Scientist: The target is a peptidase C39-like domain-containing protein from Secundilactobacillus: MKIKRSPSGRNFISEARASEEYFVRPETLPEILSNQEIKTTEIRFYGKHLWYHAEFEGQLVGWVKKAAIKTNYRRLDVPLMAGDNDVAGALSMLLAYFDKPFDYDELVTQFKDLDTTAAQAKIGDTIRYSGAVSRDISGATLKTLKRQIDRGRPVIVMIADSSQSLYASPRFVVVTGYSRRNIFYNDAVLNRKLKTTNQTLKKGWQGSQFYAISC

The starting nanobody, numbered sequentially along its chain, is: EVQLVESGGGLVQPGGSLRLSCAASGFTFSDFSMSWVRQAPGKGLEWVATIKHKNGAIDYVDSVKGRFTISRDNAKKSLYLQMNSLRAEDTAVYYCAAHNRNRYNDNGYKYYRGQGTLVTVSS

Backbone model:
């Protein structure tokens, strides 16, 4: 990501001054110029604003408001977790992102022998049983999907089988980010972080009637 | 050599109390969020409570709020669950779990679970 506005008392909280309960104005501001590159590792919602945990030149420097960042591009730091079962892998990556307890082998057992419709229904229950809120947004648009990413929420989607699909059979994956023309996602079965065009994702995603669920 | 060893389970009448303990070793305990999860006979795992490593934030599943209290002692590397006003539906194997999302690399999630301790709530 690139900085839109240099750190200031209104848009920045230093690493030393951050807390879970409140932000304290920093005495020292990092010198980061407009258009300089930063990395972000997590997002926090606080005081009606989204704040990005910023890394600059290999060092964590603090938290920056979303408004101070140039973004037509976003990636959430969703752990890649390999597994032969796509739904268990997708759930594992989502739950790991939110720091919720889970057991991959137990998830595989719960979802084995389920058809696609039963698996879709059970994902919501599994999210709740792990201590998270289930947010079913099935029937969503790409705009709504990207809005979840902007709010710090990765999204499980199902890419359906078709002659133009990336997959030979339906596949649950986790959408982790976007750029102007692309969607980023994690595939546990391929053990890869991938990207595809907005249109290619939409075509595959349409085959599941835009199945989408998050926390 | 990560170990999580639960203890304190047993048979108790409805309305009774139990205190579960979990002794941890083989990892930096203070870096991990700690949870209790349970598995009733013939059912999947259900989250019960979490105490976070950073701010000590605590959360419970609705069915145990006001009855169960989670706590931790970082010096003793121990996790506790005080269970009061026990009900038959609390019958389960209770597992201690440690979990940590490492925010700085792609290998960034660790999860450990103990072998469990059985709690039976029966007349």
């Amino acid at each position: 990501m690139k900085i839109k506005r240099s750190p200031s008392g209104r848009n920045f909280i230093s690493e030393a001054r951050a807390s879970e309960e409140y932000f304290v104005r920093p005495e020292t501001l990092p010198e980061i110029l407009s258009n300089q590159e930063i990395k972000t590792t997590e997002i926090r919602f606080y005081g009606k604003h989204l704040w990005y945990h910023a890394e600059f030149e290999g060092q964590l420097v603090g938290w920056v408001k979303k408004a101070a960042i140039k973004t037509n591009y976003r990636r959430l730091d969703v752990p890649l977790m390999a597994g032969d079962n796509d739904v268990a892998g997708a759930l594992s990556m989502l739950l790991a992102y939110f720091d919720k307890p889970f057991d991959y082998d137990e998830l595989v057992t719960q979802f084995k022998d389920l058809d696609t419709t039963a698996a879709q229904a059970k994902i919501g229950d599994t999210i709740r049983y792990s201590g998270a809120v289930s947010r079913d947004i099935s029937g969503a648009t790409l705009k709504t999907l990207k809005r979840q990413i902007d709010r710090g929420r990765p999204v499980i989607v199902m890419i359906a089988d078709s002659s133009q699909s990336l997959y030979a059979s339906p596949r649950f994956v986790v959408v982790t980010g976007y750029s102007r023309r692309n969607i980023f996602y994690n595939d546990a079965v391929l053990n890869r972080k991938l990207k595809t065009t907005n249109q290619t994702l939409k075509k595959g995603w349409q085959g599941s009637q835009f199945y989408a669920i998050s926390c | 050599e990560v170990q999580l060893v639960e203890s304190g389970g047993g048979l108790v009448q409805p309305g009774g109390s139990l205190r579960l303990s979990c002794a941890a070793s083989g990892f930096t305990f203070s870096d991990f969020s700690m949870s209790w999860v349970r598995q009733a006979p013939g059912k999947g795992l259900e989250w019960v409570a979490t105490i976070k490593h950073k701010n000590g934030a605590i959360d419970y599943v609705d069915s145990v709020k006001g009855r169960f209290t989670i706590s931790r002692d970082n010096a003793k590397k121990s996790l506790y669950l005080q269970m009061n006003s026990l009900r038959a539906e609390d019958t389960a194997v209770y597992y201690c779990a440690a979990h940590n999302r490492n925010r700085y690399n792609d290998n960034g999630y660790k999860y450990y679970r103990g072998q469990g301790t059985l709690v039976t709530v029966s007349s």

Colleague: All structures and binding effects here are computed predictions, not experimental measurements.

Scientist: What does N55D do in CDR2, where N55 has no steady target contact?

Colleague: It is predicted to be neutral, so the start remains the running best. The aspartate finds no partner either, which probably makes its charge unimportant.

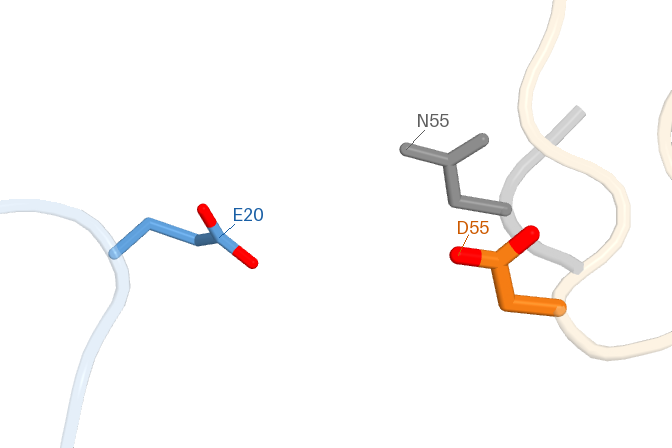
N55D with target E20, showing the old side chain in gray, the new in orange and the target in blue. Dashes in these pictures mark polar contacts in a single prediction; the text counts only contacts that most of the models share.

Scientist: And Y104N in CDR3? That tyrosine also lacks a steady partner.

Colleague: Predicted affinity increases, making this the running best. The asparagine makes no lasting contact, so the contacts don't explain the gain.

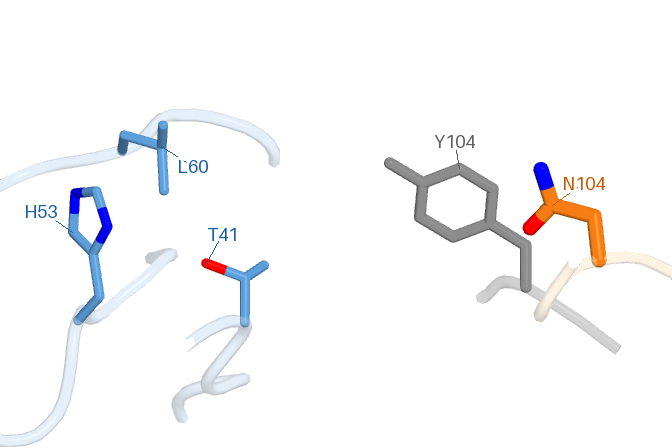
Y104N with target T41, H53 and L60.

Scientist: Suppose N55D+Y111L is added. In CDR3, Y111 rests against target P101, F102 and D103.

Colleague: This mutant ranks higher and becomes the running best. Leucine keeps the hydrophobic contacts with P101 and F102, binder N107 gains target P79, and D55 stays free. The earlier neutrality of N55D points toward Y111L, though that replacement isn't tested alone.

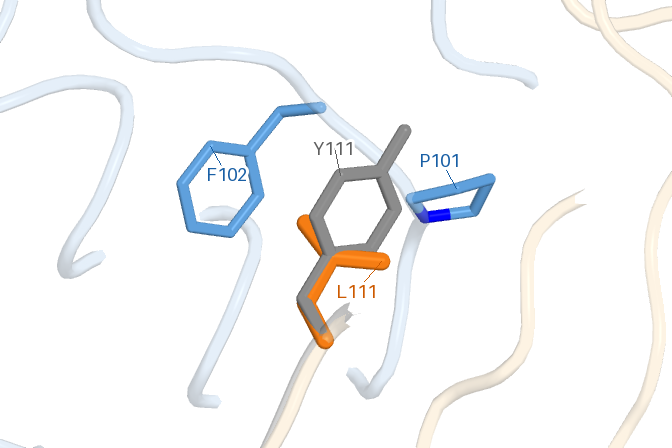
Y111L with target P101 and F102.

Scientist: What about N105L? This CDR3 asparagine only grazes target D77.

Colleague: It is predicted to be strongly deleterious. Leucine finds no steady partner, the pose shifts, and framework Q39 loses its hydrogen bond to target E106. The asparagine may help shape the loop.

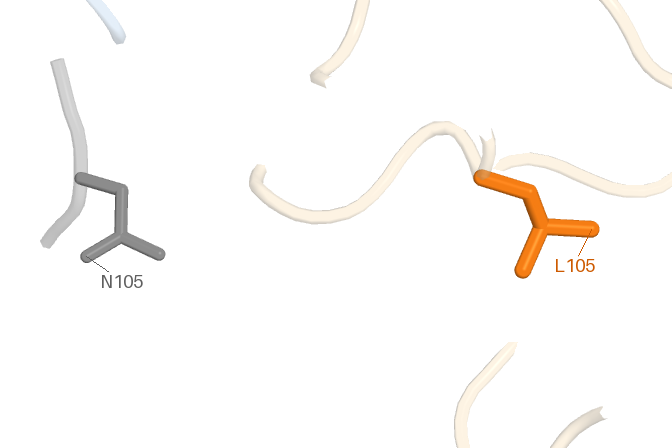
N105L, with no target residue close enough to draw.

Scientist: How does N107Q+Y109F fare in CDR3? N107 touches target P79 and hydrogen-bonds to K193 and the L80 backbone. Y109 lies against target P79, M81, A96, D99 and F102, and bonds to the K100 backbone.

Colleague: It ranks far lower. No reliable pose emerges, so contacts can't explain the loss or divide the blame.

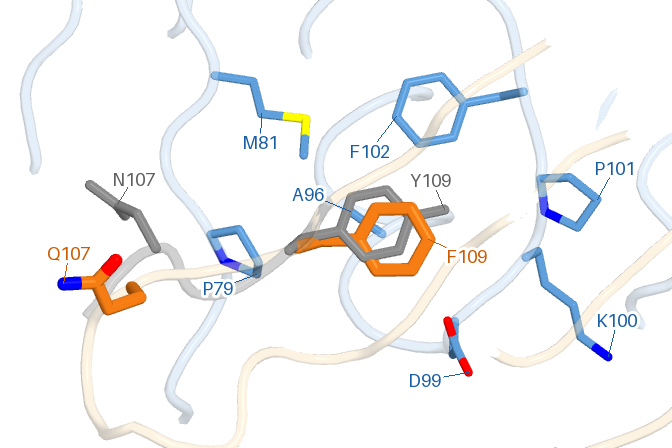
N107Q+Y109F laid onto the earlier pose, with target P79, M81, K100 and F102.

Scientist: And S33H+R101F+R103I? S33 in CDR1 brushes target D99. In CDR3, R101 salt-bridges target D77, bonds to its backbone and touches P79 and D99, while R103 hydrogen-bonds to the target's Y97 backbone.

Colleague: Predicted affinity decreases sharply. In a shifted pose, H33 bonds to target D99 and F101 meets P79 and M81, but I103 has no steady partner. Losing the arginines' polar contacts may matter, though the three effects can't be separated.

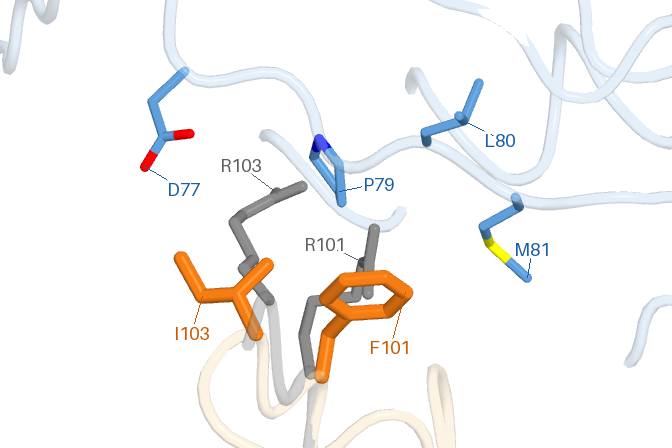
R101F+R103I with target D77, P79, L80 and M81.

Scientist: What does R103F do alone, at the position bonding to target Y97?

Colleague: It is computed to be very unfavorable. Phenylalanine settles against a different target patch, I13, R44, Y46, W51 and W63, while binder N107 loses its P79 contact and L80 backbone bond. That largely aromatic patch may draw the loop out of place.

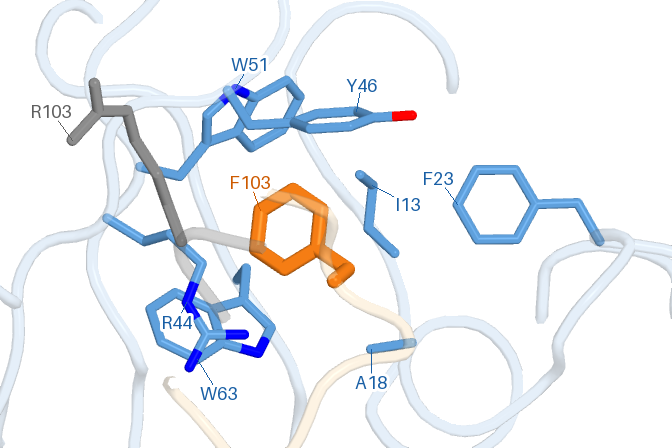
R103F with target I13, R44, Y46, W51 and W63.

Scientist: And Y109F by itself? It removes the hydroxyl from the tyrosine that bonds to target K100.

Colleague: This mutant ranks far below the running best. The ring still meets target P79, A96 and F102, but the K100 bond and the M81 and D99 contacts disappear, and binder N107 loosens. The hydroxyl probably holds the ring in position.

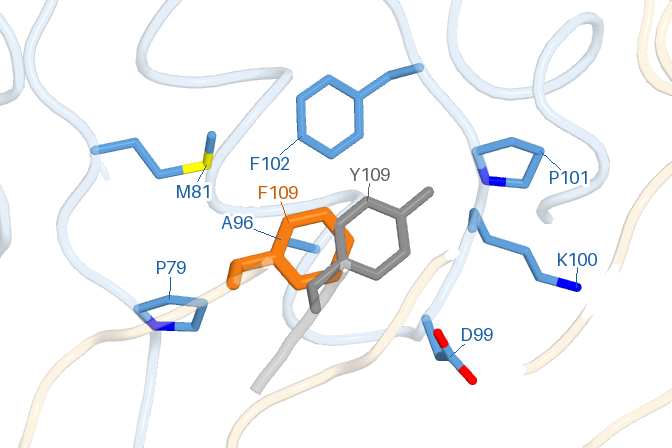
Y109F with target P79, M81, A96, K100 and F102.

Scientist: What about R101I+N104S+L111Y? R101 pairs with target D77, N104 has no steady partner, and L111 touches target P101 and F102.

Colleague: The combination is predicted to be beneficial and becomes the running best. The pose shifts, I101 lies against target A96 and D99, the restored Y111 regains D103, and S104 stays free. Binder R103 now also leans on target Y97, and binder D106 bonds to the L80 backbone. A better-seated loop may outweigh the lost salt bridge, but no single replacement can take the credit.

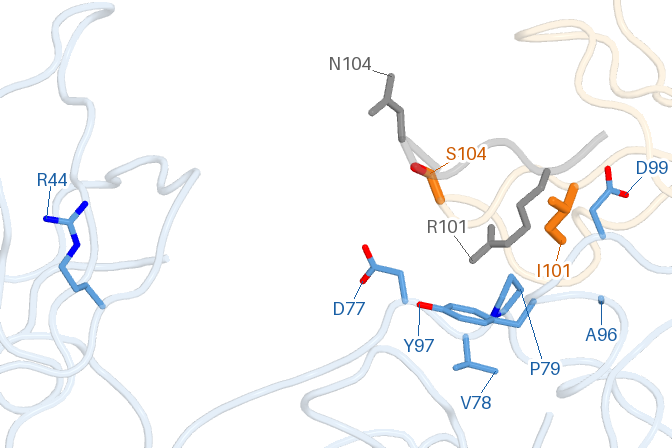
R101I+N104S with target D77, A96, Y97 and D99.

Scientist: From there, how does I101H+R103Y+D106Y do? I101 touches target A96 and D99, and R103 meets P79 and Y97. D106, also in CDR3, holds target L80 and salt-bridges K193.

Colleague: It is predicted to be strongly deleterious, with no dependable pose. Three rings may crowd the loop, and tyrosine can't keep the salt bridge, but the cause is uncertain.

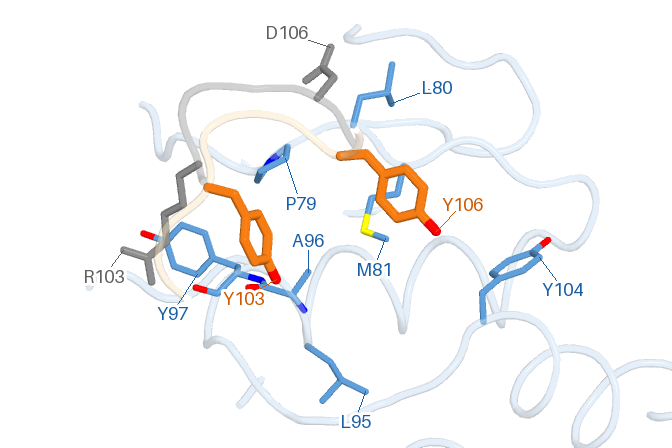
R103Y+D106Y laid onto the earlier pose, with target P79, L80 and Y97.

Scientist: What if R103D reverses the charge beside target P79 and Y97?

Colleague: There is a large decrease in predicted affinity. The aspartate loses both contacts and sits near target D77, while binder D106 loses its L80 backbone bond. Charge repulsion probably adds to the cost of giving up arginine's hydrogen bond.

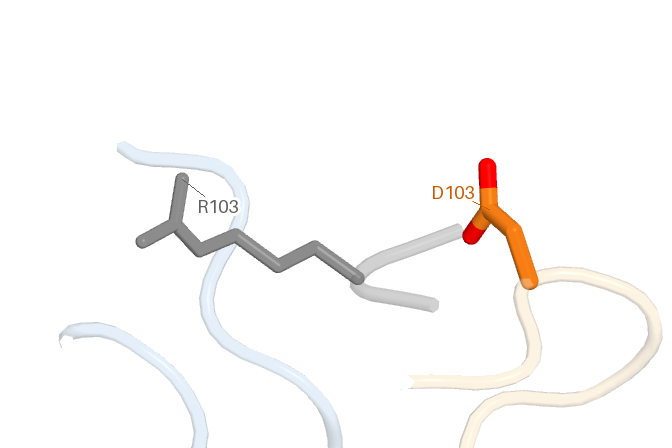
R103D, with no target residue near enough to show.

Scientist: And S33K+D106R+Y109D? S33 hydrogen-bonds to target D99, and D106 holds L80 and K193. Y109 nestles against target M81, A96 and F102, bonding to the K100 and F102 backbones.

Colleague: It ranks far lower and can't be placed with confidence. Arginine could repel target K193, and aspartate can't replace the tyrosine ring, though neither effect is isolated.

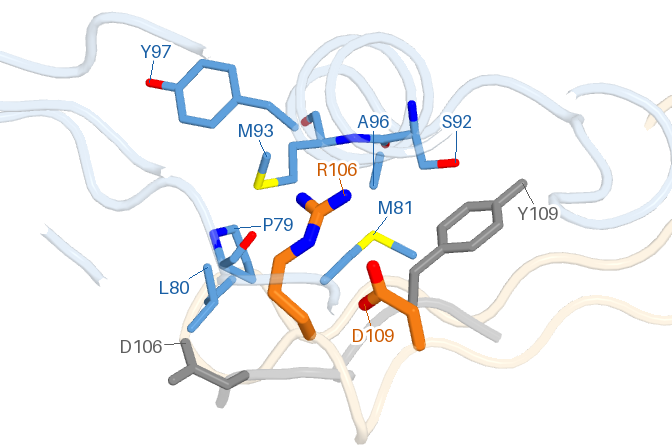
D106R+Y109D laid onto the earlier pose, with target L80, M81 and A96.

Scientist: What about H99D in CDR3? Binder H99 hydrogen-bonds to the side chain and backbone of target D99 and touches P101.

Colleague: That is computed to be highly unfavorable, and no trustworthy pose results. An acid facing target D99 would probably repel it and could not donate histidine's hydrogen bonds.

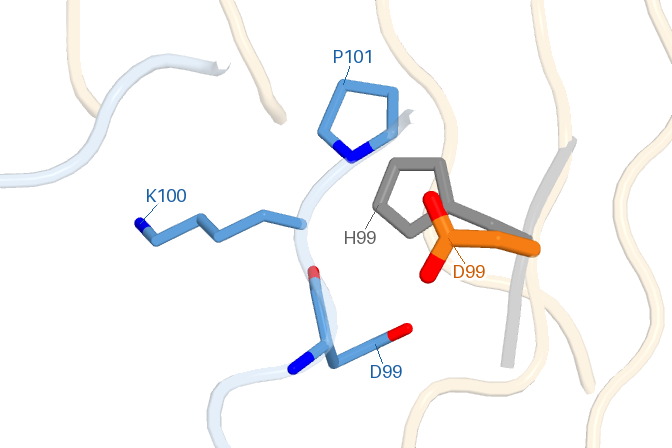
H99D laid onto the earlier pose, with target D99, K100 and P101.

Scientist: How about H99I+D106G, changing that same partner of target D99 along with the partner of L80 and K193?

Colleague: Predicted affinity decreases steeply, again without a reliable pose. Neither new side chain can form hydrogen bonds, and glycine may loosen the loop, so either replacement could be responsible.

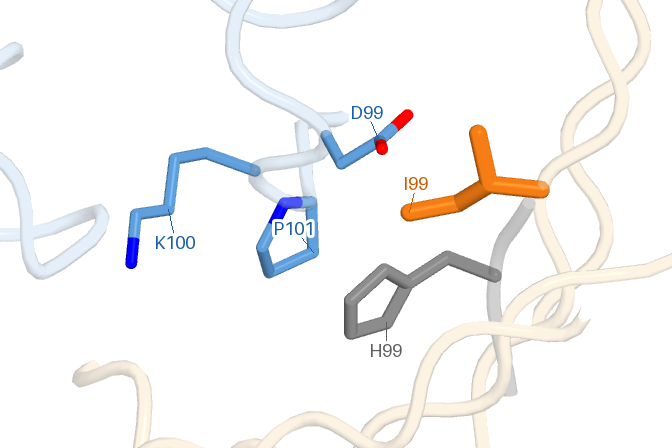
H99I with target D99, K100 and P101.

Scientist: And N100Y+N107V+Y111F in CDR3? N100 skims target D99, N107 shares a backbone-to-backbone bond with target L80, and Y111 covers target P101, F102 and D103.

Colleague: This mutant ranks lower. Y100 reaches target T41, V107 has no steady contact, and F111 keeps only P101 and F102. Binder D106 also releases L80, so a weaker hold on that target loop may explain the combined loss.

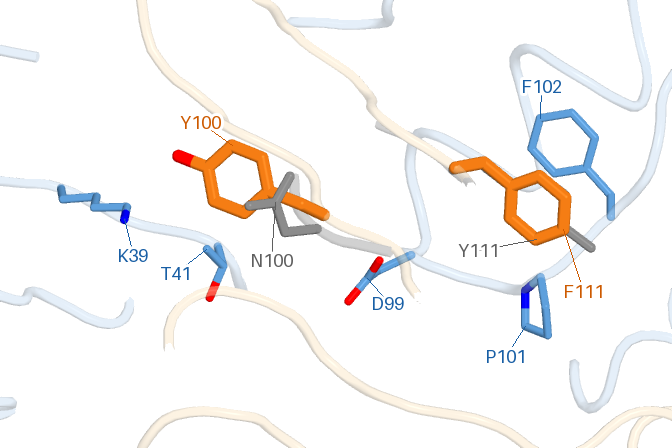
N100Y+Y111F with target T41, D99, P101 and F102.

Scientist: What does Y109H do, given the tyrosine's packing and its bonds to target K100 and F102?

Colleague: It is predicted to be deleterious. Histidine still fits against target M81, A96 and F102 but makes neither backbone bond. As with phenylalanine, a ring without the hydroxyl seems insufficient.

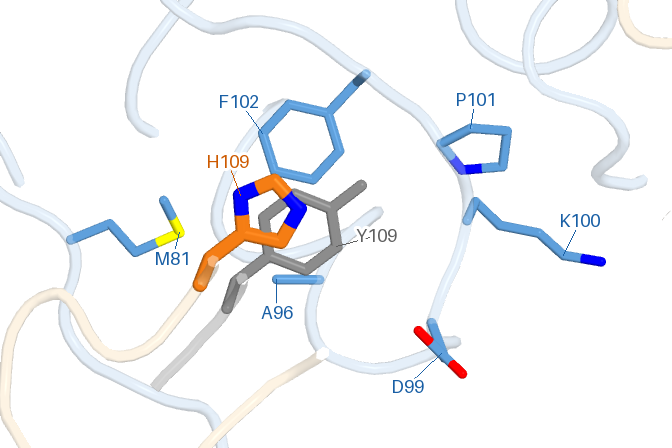
Y109H with target M81, A96, K100 and F102.

Scientist: Which design is best overall?

Colleague: The one carrying N55D+R101I+Y104S relative to the start. It ranks far higher than the start and has a confidently predicted interface: EVQLVESGGGLVQPGGSLRLSCAASGFTFSDFSMSWVRQAPGKGLEWVATIKHKDGAIDYVDSVKGRFTISRDNAKKSLYLQMNSLRAEDTAVYYCAAHNINRSNDNGYKYYRGQGTLVTVSS

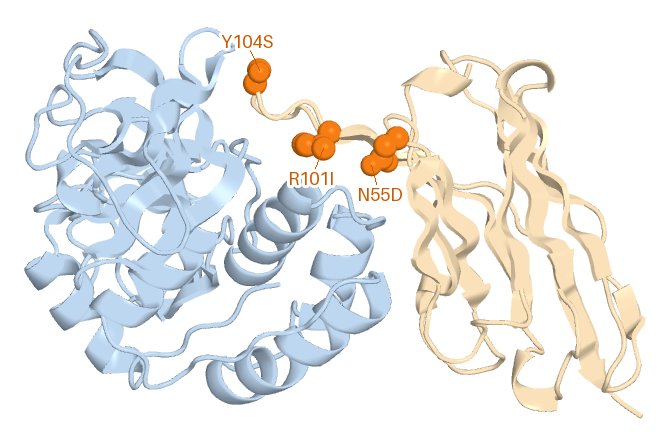
The final complex, with the target pale blue, the binder pale orange and side chains that differ from the start as orange spheres.

Scientist: So what does this target want from a binder?

Colleague: The predictions favor a CDR3 that combines packing with hydrogen bonds to the target's backbone. That means histidine at 99 for target D99, arginine at 103 for Y97, and tyrosine at 109 for K100 and the hydrophobic M81, A96 and F102. Combined replacements give less direct support to aspartate at 106 for target L80 and K193, asparagine at 107, isoleucine at 101, and tyrosine or leucine at 111. Around them, binder S33 bonds to target D99, framework V37 and W47 cover P101, and framework R113 pairs with E106.

The predictions disfavor acids at binder positions 99 and 103, phenylalanine at 103, leucine at 105, and losing the hydroxyl at 109.